The starting design was a nanobody set against the strands and a neighboring loop of a calcium/calmodulin-dependent protein kinase II association-domain protein from Alphaproteobacteria.

Target: MNEIKDLPAVWLDHLARKDLSGILSLYAEEAALMPTLRNKLHKTPVERKEYFEFFLSFPDLHGVVINQYSRSYGDVAINTGVYKFIFLRQEEEIEIFARFSFTYKKEKGRWLIIDHHSSAFPEGV

Starting nanobody: QVQLVESGGGLVRPGGSLRLSCAASGSIEDILENGWYRQAPGKQRELVARIYQSGATEYADSVKGRFTISRDNAKNAVYLQMNSLKPEDTAVYYCNARGEENYQSKYWGQGTQVTVSS

Numbering runs sequentially along each chain, not by an antibody scheme. All structures and binding effects here were computed, not measured.

In CDR1, Leu32 lay against target Ile66, Phe97 and Phe121, and Glu33 paired with target Lys84. In CDR2, Tyr52, Gln53 and Ser54 lined the target strand from Val64 to Asn67. From CDR3, Arg98 and Tyr103 met target Phe97.

The first candidate carried Arg98Ala and Ser105Asp. Arg98 had bridged to target Glu95 and leaned on Phe97, while Ser105 made no lasting contact. With both in place, the target was predicted to be engaged far worse than by the starting parent. No reliable pose emerged, perhaps because a positive charge had gone and a negative one arrived.

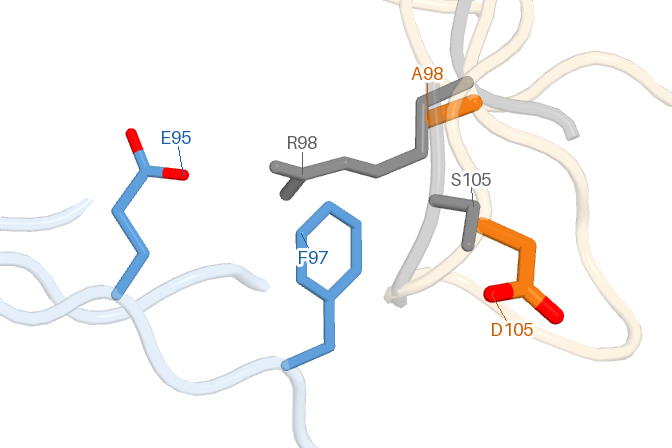
Arg98Ala and Ser105Asp with target Glu95 and Phe97, old side chains in gray, new ones in orange and target residues in blue. These views use one predicted model apiece and draw its polar contacts as dashes; the text counts only contacts that most of the models share.

Ser54Thr came with Arg98Leu, again replacing the partner of target Glu95. Ser54 had hydrogen-bonded to the backbones of target Val65 and Ile66. This variant bound far worse in the prediction and could not be placed with confidence. Leucine cannot form a salt bridge, and threonine may have crowded the strand.

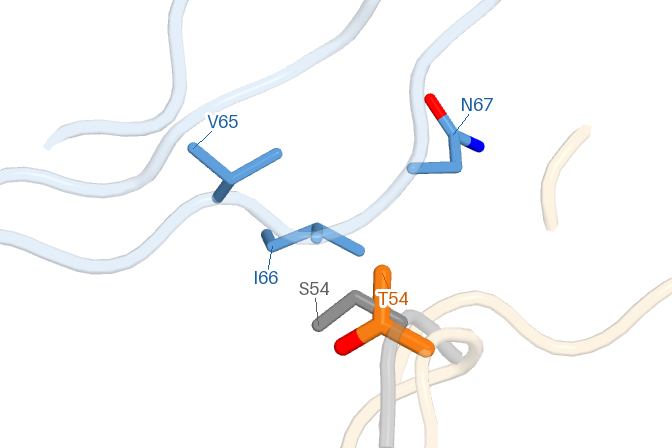
Ser54Thr with target Val65, Ile66 and Asn67.

Tyr103Trp changed the ring resting on target Phe97 and Phe121. It was predicted to make the binder more potent, and became the parent. Tryptophan kept both partners, its broader ring probably covering them more fully, and Arg98 no longer sat close to the like charge of target Lys84.

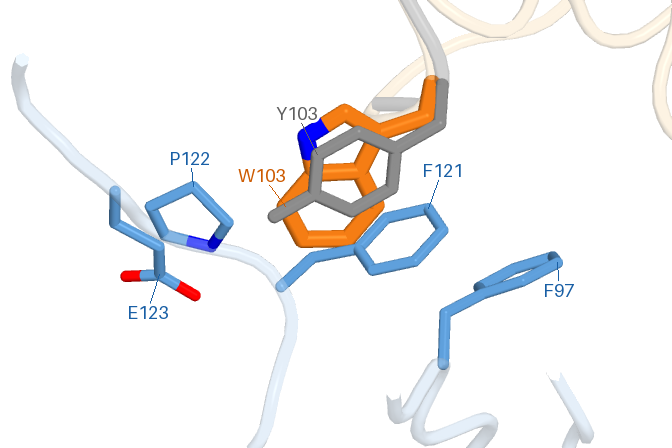
Tyr103Trp with target Phe97, Phe121, Pro122 and Glu123.

Next came Ala56Ser, at a residue grazing target Val64, and Arg98Ala, at the contact with target Glu95 and Phe97. Modelled engagement was far worse than the parent's. Ser56 stayed peripheral and Ala98 scarcely reached Phe97. Binder Arg50 and Lys106 took up Glu95, but Tyr52 lost its hydrogen bond to target Lys84, and Ser54 its packing on target Ile66.

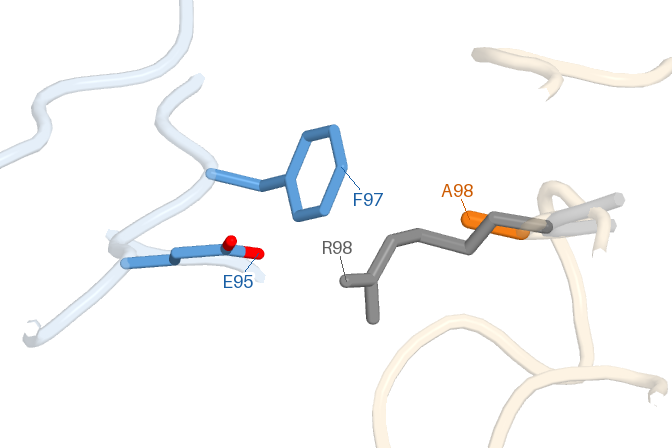
Arg98Ala with target Glu95 and Phe97.

Arg98Ala was then tried alone, removing the same salt bridge and packing. The variant was computed to bind far worse. Binder Arg50 and Lys106 again paired with target Glu95, and Trp103 reached target Pro122, but these gains apparently did not replace the arginine in this parent.

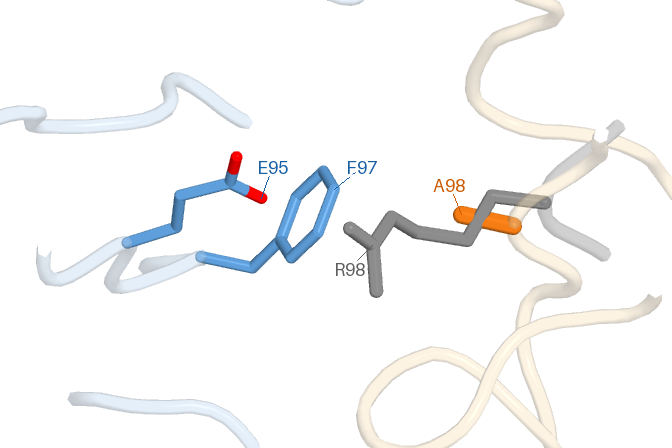
Arg98Ala alone, with target Glu95 and Phe97.

Ala56Ser, on the fringe of target Val64, was combined with Glu100Pro, at a residue with no regular partner. Predicted potency was about equal to the parent's, so the parent stayed. Ser56 brushed target Val64 and Val65, and Pro100 found no steady contact, consistent with little change.

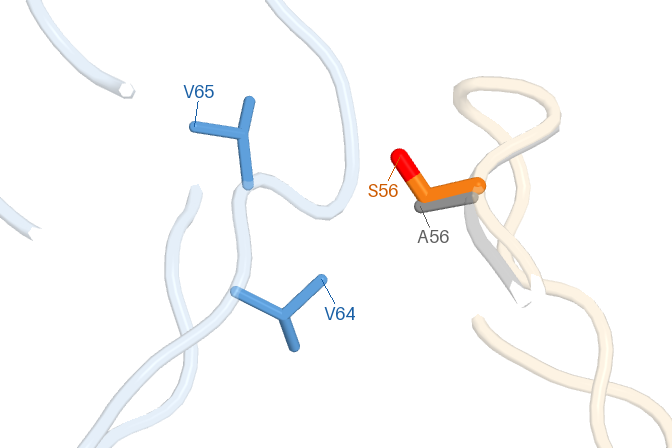
Ala56Ser with target Val64 and Val65.

Tyr52Gln and Ser54Leu both altered CDR2. Tyr52 had rested on target Val64, Ile66 and Lys84 and hydrogen-bonded to the lysine, while Ser54 held the strand's backbone. With these in place, predicted engagement was far worse, and the pose was uncertain. Losing either the ring or the small hydroxyl side chain could have been responsible.

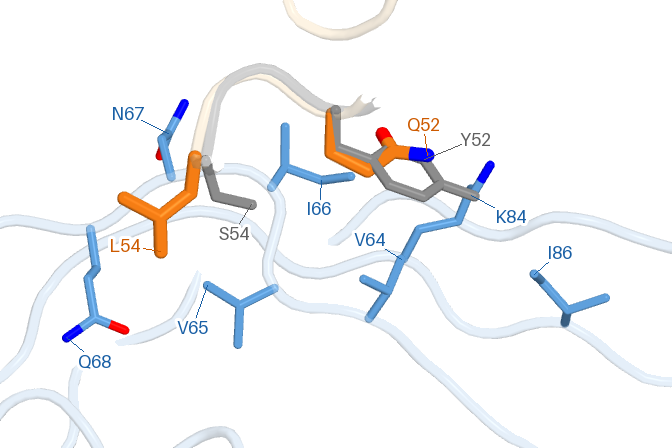
Tyr52Gln and Ser54Leu with target Val64 through Gln68, Lys84 and Ile86.

Another candidate joined Arg98Ala, Glu100Pro and Gln104Lys. Only Arg98 had made steady contacts, with target Glu95 and Phe97. The variant was predicted to bind better and became the parent. Lys104 lay along target Glu123 and formed a salt bridge with it, while binder Arg50 bridged to target Glu93 and Glu95. Arg98Ala alone had been strongly unfavorable, so its partners evidently compensated. The new lysine was a plausible cause, though proline might also have shaped the loop, and neither was isolated.

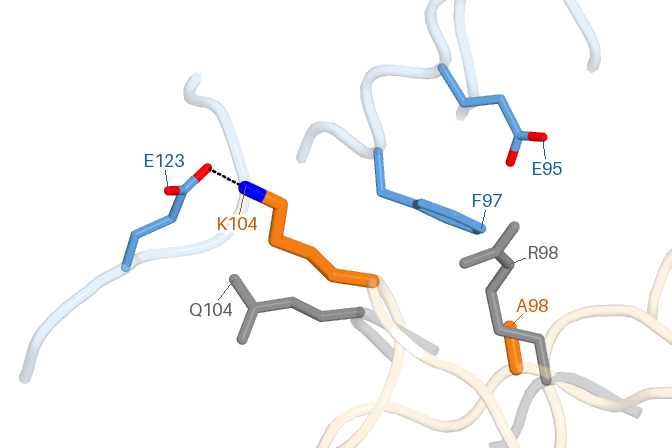
Arg98Ala and Gln104Lys with target Glu95, Phe97 and Glu123.

Glu33Gln, Tyr52Met and Gln53His were made together. Glu33 and Tyr52 had both bonded to target Lys84, and Gln53 to target Asn67. The trio rendered the binder far less potent in the model, with no dependable placement. Removing both of the lysine's bonding partners was a possible explanation.

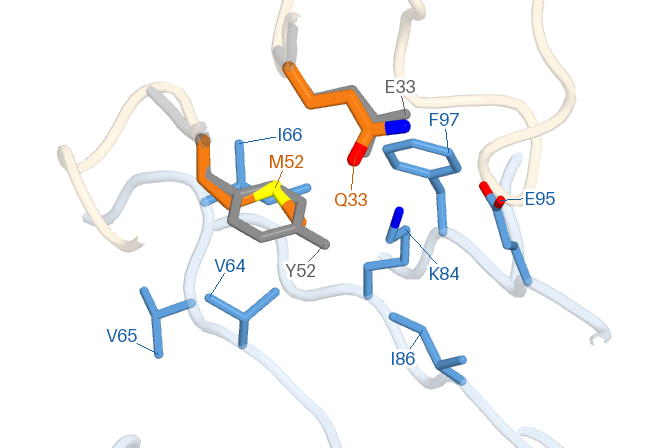
Tyr52Met and Glu33Gln, laid onto the parent's pose, with target Val64, Ile66, Lys84, Glu95 and Phe97 among the residues drawn.

Tyr52Trp and Trp103Leu changed two aromatics, one on target Val64 and Lys84, the other on target Phe97 and Phe121 through Glu123. The target was predicted to be engaged far worse, and no convincing complex formed. Tryptophan lacks tyrosine's hydroxyl and leucine covers less surface, so either could have hurt.

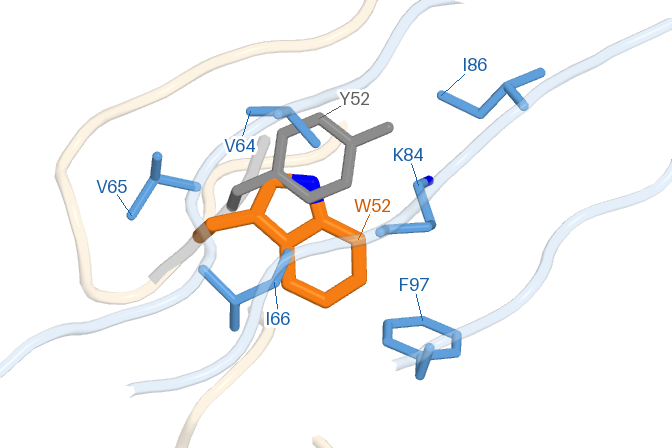
Tyr52Trp with target Val64, Val65, Ile66, Lys84, Ile86 and Phe97.

Arg50Asn replaced the partner of target Glu93 and Glu95, and Ala98Gly trimmed a residue just touching target Phe97. Computed binding was far worse, without a trustworthy pose. Asparagine offers neither arginine's charge nor its reach, and glycine may have loosened CDR3.

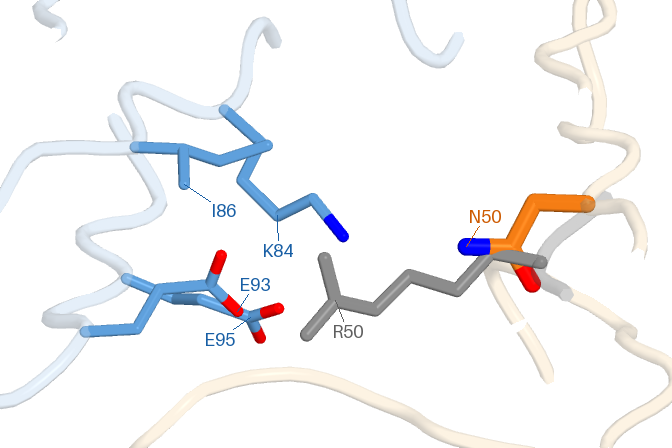
Arg50Asn with target Lys84, Ile86, Glu93 and Glu95.

Lys106Arg changed a residue that bridged to target Glu95 near target Lys84. It was predicted to leave the binder about equally potent, and was not carried forward. Arginine kept both the bridge and the nearby like charge, suggesting that either cation served. Binder Lys104 lost its packing on target Glu123 but still paired with it.

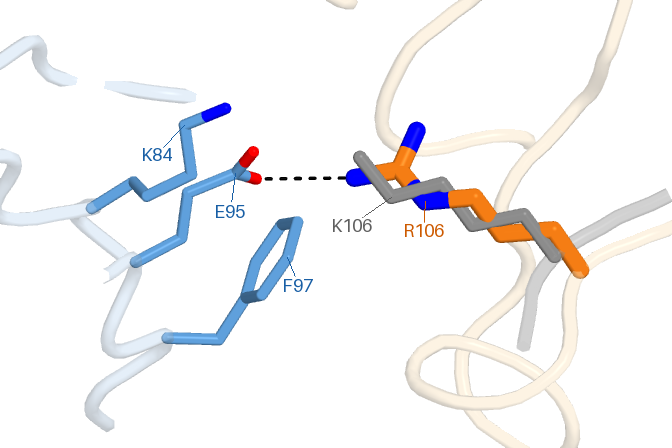
Lys106Arg with target Lys84, Glu95 and Phe97.

Arg50Ile alone altered the contact with target Glu93 and Glu95. With it in place, modelled engagement was far worse, and the binder found no well-defined position. This isolated the arginine's importance, most likely as a counter-charge to the two glutamates.

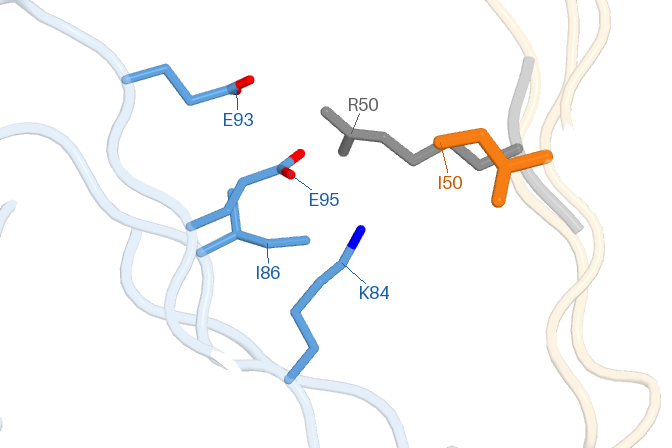
Arg50Ile with target Lys84, Ile86, Glu93 and Glu95.

Ser54Tyr and Ala56Val enlarged two residues, one bonded to the backbone of target Val65 and Ile66, the other skimming target Val64. The variant was predicted to bind far worse, and its placement was unresolved. Added bulk may have kept CDR2 off the strand.

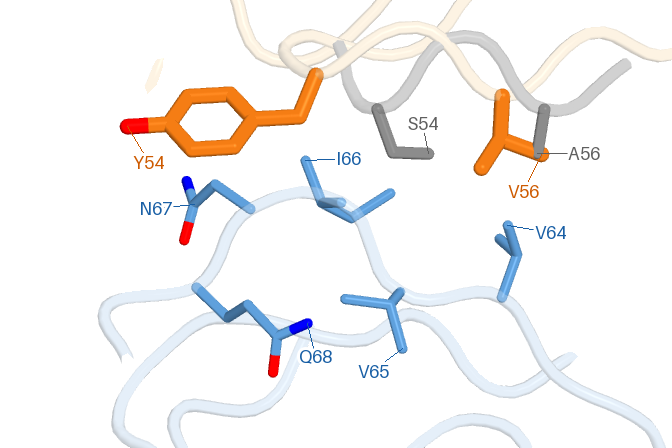
Ser54Tyr and Ala56Val with target Val64 through Gln68.

Ala56Ser returned, at the edge of target Val64, alongside Gly99Thr, at a residue without a stable contact. The pair made the binder more potent in the prediction, and this candidate became the parent. Ser56 still only grazed Val64 and Thr99 gained no partner, so the contacts did not explain the result. Threonine might have stiffened CDR3, but it was not tested alone.

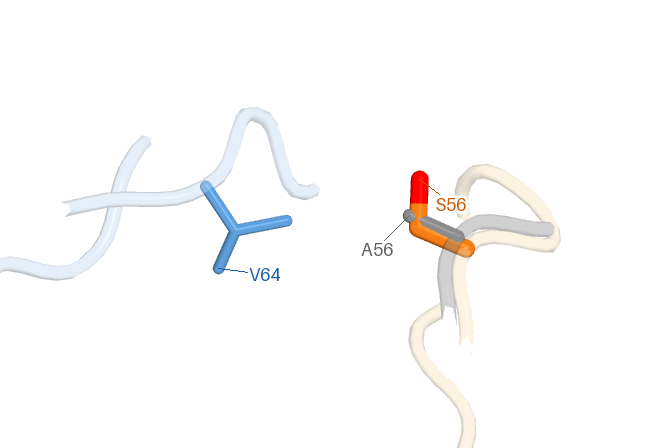
Ala56Ser with target Val64.

Leu32Val shortened the side chain spanning target Ile66, Phe97 and Phe121, and Tyr52Pro replaced the ring on target Val64 and Lys84. Predicted engagement was far worse than the parent's. Both new residues packed only on target Ile66, and binder Glu33 lost its packing on Phe97. The shorter side chains seemingly could not reach the phenylalanines or the lysine.

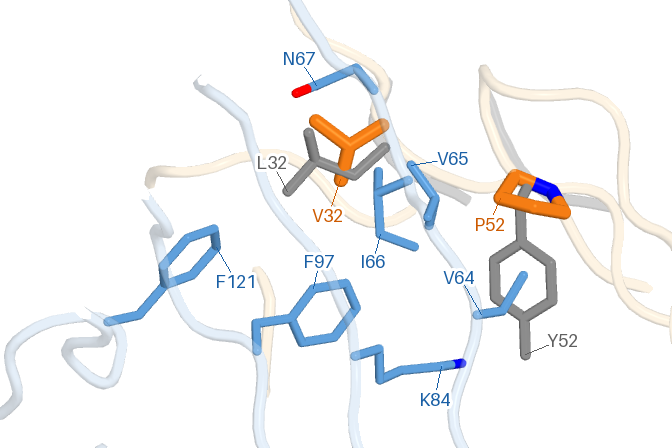
Leu32Val and Tyr52Pro with target Val64 through Asn67, Lys84, Phe97 and Phe121.

The best design overall carried Ala56Ser, Arg98Ala, Gly99Thr, Glu100Pro, Tyr103Trp and Gln104Lys. It was predicted to bind far better than the start, with a confidently modelled interface.

Best design: QVQLVESGGGLVRPGGSLRLSCAASGSIEDILENGWYRQAPGKQRELVARIYQSGSTEYADSVKGRFTISRDNAKNAVYLQMNSLKPEDTAVYYCNAATPENWKSKYWGQGTQVTVSS

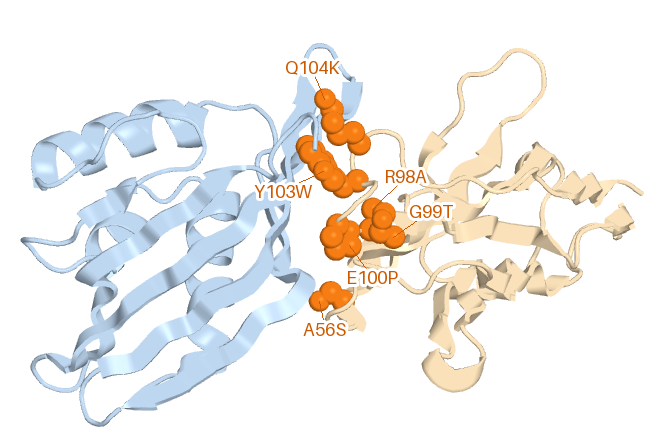
The whole final complex, with the target pale blue, the binder pale orange and side chains differing from the start as orange spheres.

The predictions favored broad hydrophobic cover of target Phe97 and Phe121, supplied by binder Trp103 and Leu32. They also favored positive charges facing the target's glutamates: Arg50 for Glu93 and Glu95, lysine or arginine at 106 for Glu95, and Lys104 for Glu123. Target Lys84 was met by binder Glu33 and Tyr52, while small, polar Ser54 and Gln53 hydrogen-bonded along the target strand from Val65 to Asn67.

The clearest things to avoid were an uncharged residue at binder position 50 and the loss of Arg98 without compensating CDR3 changes. Every candidate that replaced Tyr52 or enlarged Ser54 was also predicted to bind far worse, though each carried other mutations, so the case for keeping those two was consistent but less direct.